# Editing a minibinder against a gp53-like domain

The target is a gp53-like domain-containing protein from Photorhabdus khanii.

Target sequence: MGTYTTGECDGRFQFKGNYASVGQSYTKSESDSRFSSKNTASKAANGWWKCGDTGMIYQWGEVTRTDNDTRVNFPILFPTKCINVQISMSFRPYSSSSNISAYNVTTNGFTYYGEANELRSFWFAVGY

Starting binder: SKGYRRRMRKILLIILRIIFKFLKKILKKGKFSDETRAKLKTLLNQTKQMIELLEDEDNDDYDIDEVAQDVKNIIQDIKNAIKKDQ

Co-folded model of the target and the binder:
């Protein structure tokens, strides 16, 4: 029987909260409801952060154009939806129309529009 | 419809597993620039995640037609990455 005794539970859980009363055991369901899921991340130049409790995901990176339309693939998939993508040029060109766009946004990526003077941009994406 | 979603899920899994094996093979054997290799590794990772998403039969919190479009995008992106590296 994989149950905790009263002393073992009390000594393991120092936080105030919803711990079981004396003599009870924690089930997997009770433990899940009492403790937050951990956040995870990749702390890279093209990286991501995932909220363990909500499943919200932030992703970020930089795209350098390969043509007027350049496909960007997110470091990880948004399992359900990419809500939006924000971009800004990551350098200051001598001359630029600043006509940049992020479009064809999917769970796996987006398309960056930039002409020759809009050479590269930072991007940031939010979704779940 | 539930029937459409179930059939599409099965088809997409077959396709994704083929893509995954192909990407692993070309990453092992292929001669690619560092930029192209990094992009192919990203596409491999996304392919794995799509497989895991679709293998969870109880999860219906996504649009199956959007996943189908992402599969099409991955195939096109693989083709473009290899072509650019020629």

All structures and binding effects described here come from computer prediction, with no laboratory measurement behind them.

## Helix 2 and the target's N73–P79 stretch

The first mutant combines K39→R, Q49→L and L53→Y on the binder's helix 2, and ranks far worse than the starting design, our initial reference. In that design, K39 hydrogen-bonds to target N73 and the R71 backbone. Q49 lies against target I76 and L77, bonding to the L77 backbone, and L53 rests on target P79. Leucine cannot keep Q49's bond, but the mutant has no reliable pose to confirm a cause.

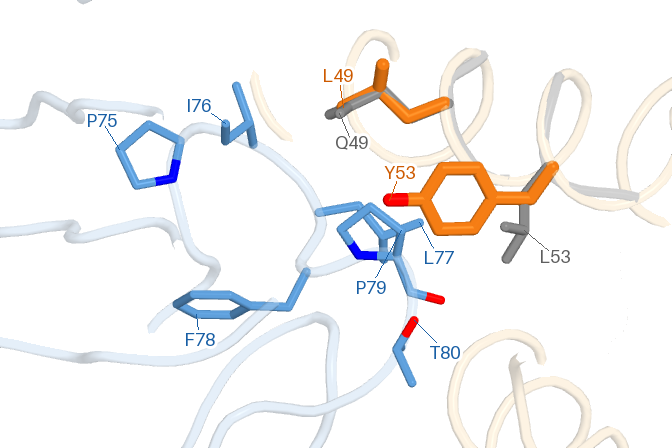
L53→Y and Q49→L overlaid on the reference pose near target I76, L77 and P79, with old side chains gray, new ones orange and target residues blue. Dashes in these pictures mark polar contacts in a single prediction; the discussion ignores those that don't recur across predictions.

T42→I with Q49→N ranks worse. T42 sits against target N73, a polar neighbor that may suit isoleucine less, while asparagine keeps Q49's amide but shortens its reach. The model cannot place this binder with confidence.

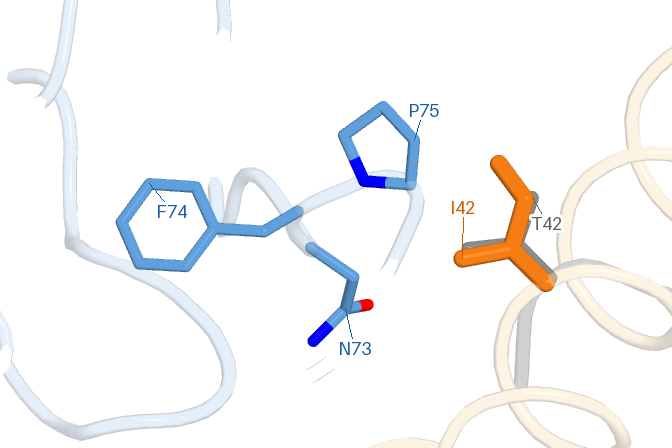
T42→I beside target N73, F74 and P75.

Next come N45→E, Q49→N and D70→F, together predicted to be strongly deleterious. N45 hydrogen-bonds to the target's P75 backbone, and D70, on helix 3, to target T106 and T107. The pose is uncertain, but glutamate cannot donate a bond to a backbone carbonyl, and phenylalanine has no polar group for the threonines.

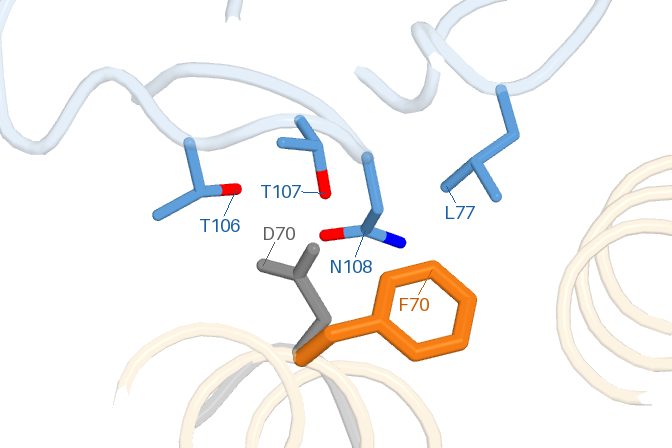
D70→F overlaid on the reference pose near target T106, T107 and N108.

Pairing Q46→H with E66→F gives a mutant that ranks worse. E66 only grazes target T80, whereas Q46 hydrogen-bonds to the backbones of target F74 and N108 and to the N108 side chain. A rigid histidine ring may struggle to reproduce that network, though no dependable pose emerges.

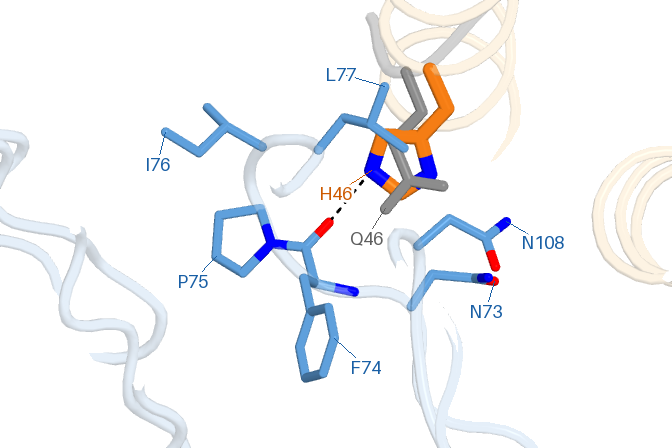
Q46→H near target F74 and N108.

L43→M plus Q46→R is predicted to be highly deleterious. L43 leans on target N73, and methionine is a more flexible substitute. Arginine is longer than Q46, and its side chain donates hydrogen bonds without accepting any. Either change could matter, since the binder's placement is unresolved.

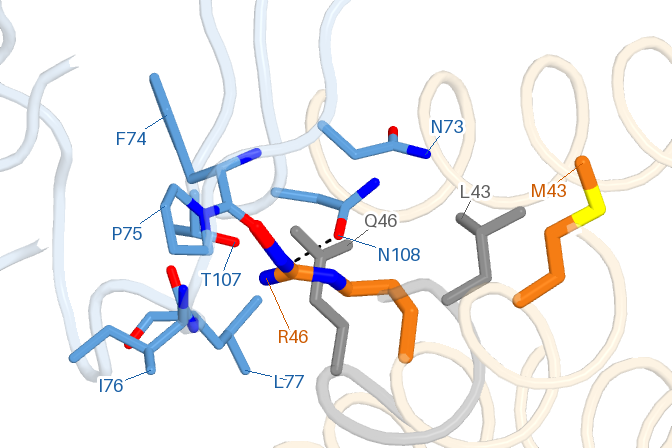
Q46→R and L43→M near target N73, F74 and N108.

## The rim around target T66

K41→E, E66→D and K84→R rank better as a set and become the new reference. Position 41 has no lasting target contact before or after, the shorter D66 no longer brushes target T80, and R84 lies against target T66 as the lysine did. Binder L53 also loses its contact with target P79. These contacts do not explain the gain.

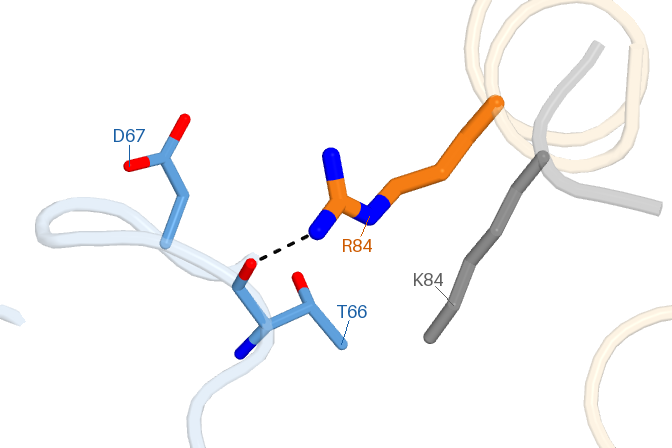
K84→R beside target T66 and D67.

## Target R71, N73 and their neighbors

With E35→T, L43→K and D77→S, the design ranks much worse. E35 only skims target T66, but D77 forms a salt bridge with target R71 and hydrogen-bonds to target N73 and N108. Removing that negative charge while adding a lysine nearby might repel R71. Without a trustworthy pose, this remains a guess.

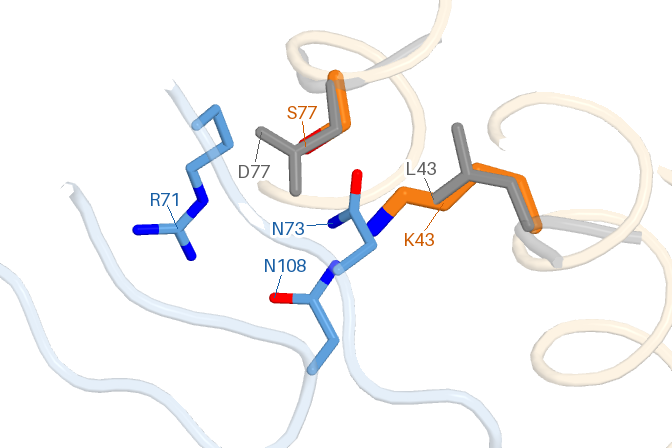
D77→S and L43→K overlaid on the reference pose near target R71, N73 and N108.

K39→R, Q46→I and the reversion R84→K are predicted to be strongly deleterious together. The edits at 39 and 84 preserve charge, whereas isoleucine cannot make any of Q46's side-chain bonds to target F74 and N108. That makes Q46→I the likeliest culprit, although the complex is not reliably modelled.

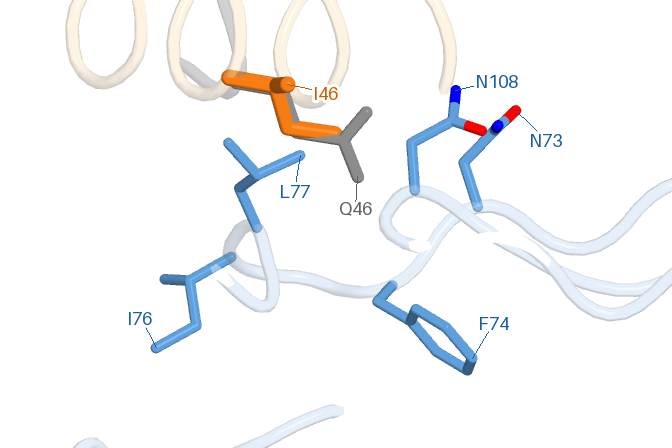
Q46→I overlaid on the reference pose near target F74, L77 and N108.

## Target L77 and the T106–N108 loop

The mutant carrying L43→Y, Q49→L and D70→T ranks far worse and has no well-defined pose. It puts a bulky ring where L43 meets target N73 and gives up Q49's bond to the target's L77 backbone. The branched threonine may also fail to reach target T107 as D70 does.

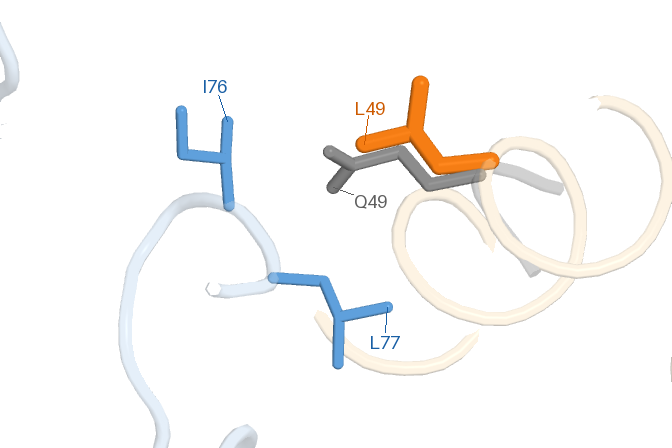
Q49→L overlaid on the reference pose beside target I76 and L77.

S1→N, Y62→F and D70→N are predicted to be beneficial, and this mutant takes over as the reference. Position 1 still makes no stable contact, while binder F62 now lightly touches target P79 and T80. Where D70 engaged only target T107, N70 hydrogen-bonds to both T106 and T107 and nestles against N108. An amide can both donate and accept, which plausibly suits this polar loop, though the edit is not tested alone.

The binder's own N73 also gains a bond to target N108. Meanwhile, binder K39 loses its bond to the target's R71 backbone, and Q46 and Q49 lose some packing.

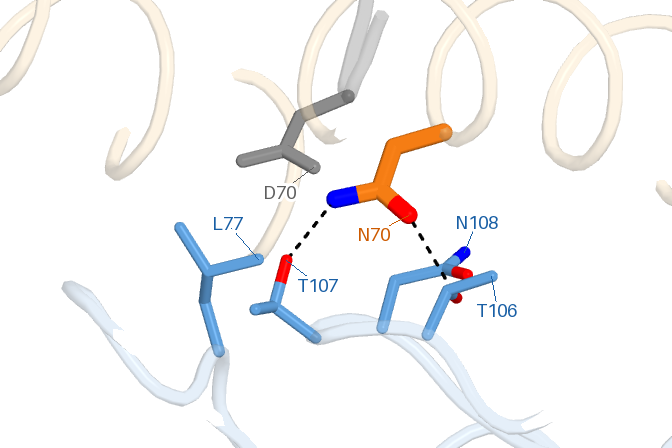
D70→N beside target T106, T107 and N108.

Combining Q49→M, L53→Y and R84→K ranks far worse. M49 trades the backbone bond to target L77 for wider contact across I76, L77 and P79. Y53 stays on target P79, and K84 hydrogen-bonds to target T66. Helix 2 picks up other contacts, but binder N70 loses its hold on target T106 and N108, and binder N73 its bond to N108. The larger side chains may be tilting helix 3 away from that loop.

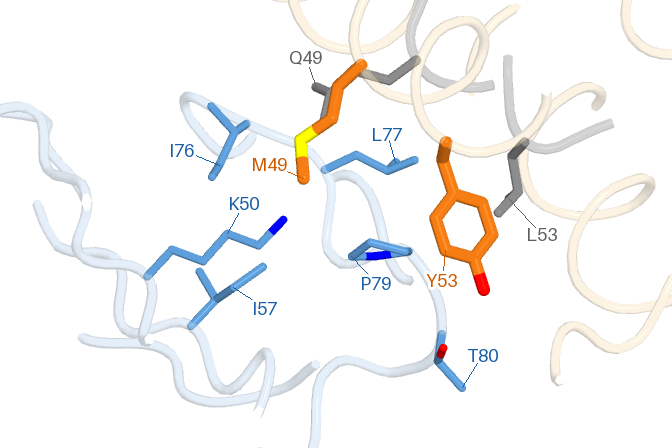
Q49→M and L53→Y near target I76, L77 and P79.

K39→E, T42→I and N70→D prove highly deleterious in the prediction. E39 loses the lysine's hydrogen bond to target N73, and I42 touches that residue as well as P75. D70 retreats to target T107 alone, and binder N73 again lets go of target N108. Binder D77 regains its salt bridge to target R71, but that apparently cannot offset the lost bonds.

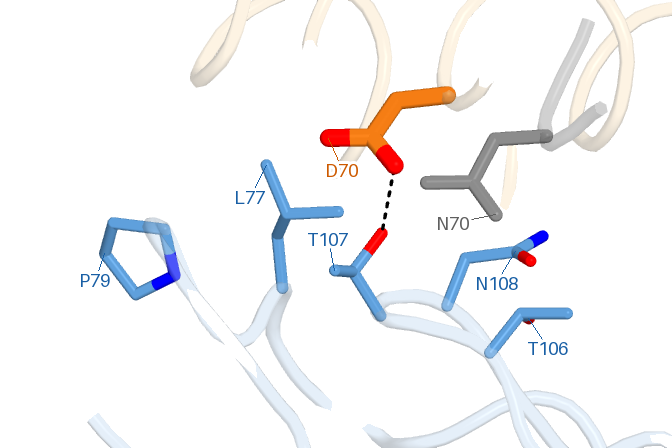
N70→D near target T106, T107 and N108.

For Q49→M with M50→Q, the ranking is worse. M49 lies against target I76 and L77 but lacks the backbone bond. Q50 still touches L77, now offering a polar amide to a greasy side chain that methionine probably suits better.

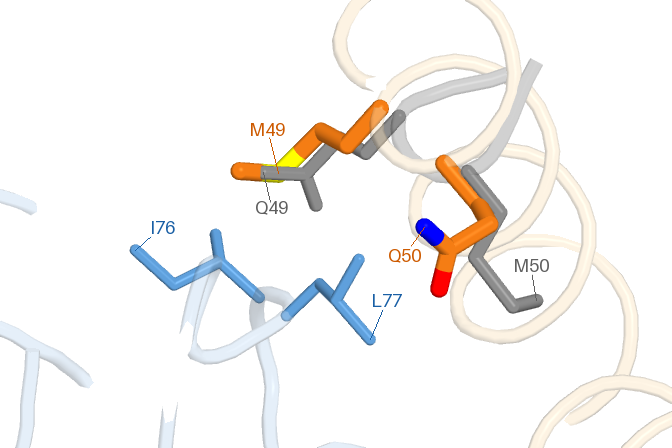
Q49→M and M50→Q beside target I76 and L77.

## Both helices around target N73 and L77

Q49→A with D77→S ranks far better and is carried forward as the reference. A49 keeps contact with target L77 without the backbone bond, so that bond is evidently dispensable here. S77 retains the hydrogen bond to target N73 but no longer touches R71. Binder N73 now meets target R71, binder D66 reaches target T106, and K39 loses its bond to target N73.

Smaller side chains may let both helices settle closer, though the credit cannot be divided. D77→S also appeared in a much poorer mutant, so its companions or background evidently matter.

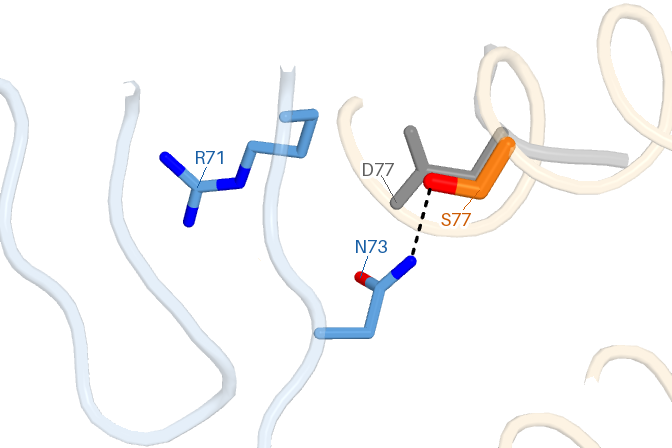
D77→S beside target R71 and N73.

Q46→I together with S77→D is predicted to be strongly deleterious. Isoleucine again removes the amide that bonds to target F74 and N108, while aspartate restores a larger, charged group beside target N73. No convincing pose is found, as with every other replacement of Q46.

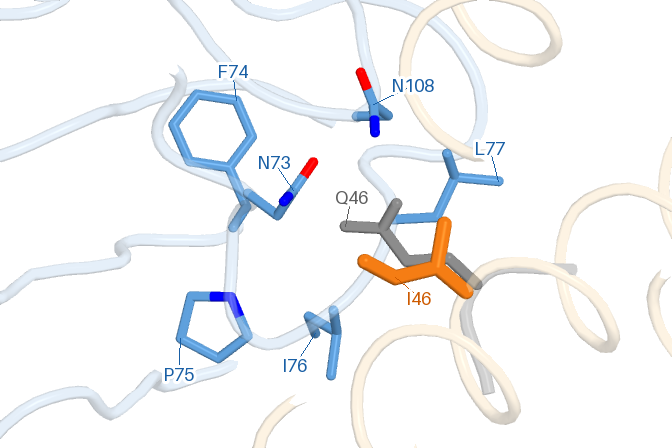
Q46→I overlaid on the reference pose near target F74, L77 and N108.

T42→M, L43→V and Q69→L yield a design that ranks much worse. M42 extends from target P75 to N73, while the shorter V43 hardly reaches N73. On helix 3, L69 rests on target T106 as Q69 did, but binder D66 loses that contact and binder N73 loses its bond to target N108. A weakened grip on this loop may again be the cost.

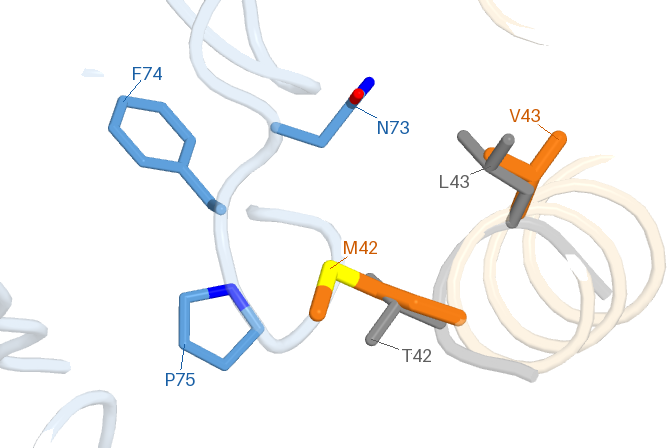
T42→M and L43→V beside target N73, F74 and P75.

## What the target asks of a binder

The best design overall carries S1→N, K41→E, Q49→A, Y62→F, E66→D, D70→N, D77→S and K84→R. It ranks far better than the start, with a confidently predicted interface.

Final binder: NKGYRRRMRKILLIILRIIFKFLKKILKKGKFSDETRAKLETLLNQTKAMIELLEDEDNDDFDIDDVAQNVKNIIQSIKNAIKRDQ

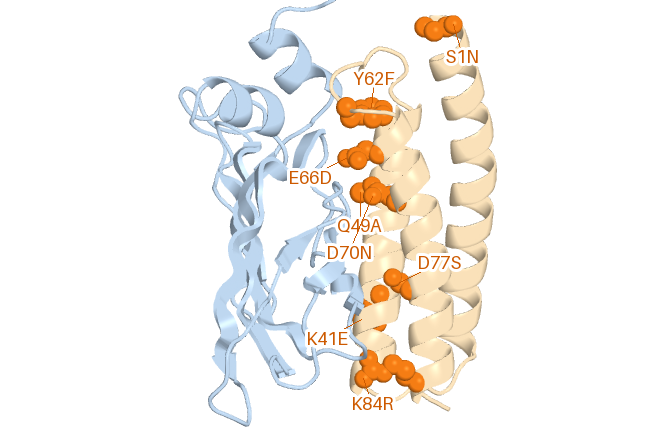
The final complex, with the target pale blue, the binder pale orange and the side chains that differ from the start as orange spheres.

The predictions favor a core of neutral amides. Binder Q46 bonds to the target's F74 backbone and N108, N70 to target T106, T107 and the N108 backbone, and binder N73 to target N108. Around them, the preferred design has small residues at 49 and 77: alanine against target L77 and serine bonding to target N73.

Packing completes the interface, with binder T42 on target P75, L43 on target N73, M50 on L77 and L53 on P79. Binder F62 meets target T80, D66 and Q69 meet T106, and R84 meets T66.

The predictions argue against replacing Q46 or L43, enlarging T42 or L53, and putting leucine or methionine at 49. Every edit came with others, so these preferences are inferred from combinations. Extra hydrophobic contact is not enough to improve predicted binding here, and it is best avoided where it costs hydrogen bonds to the target's T106–N108 loop.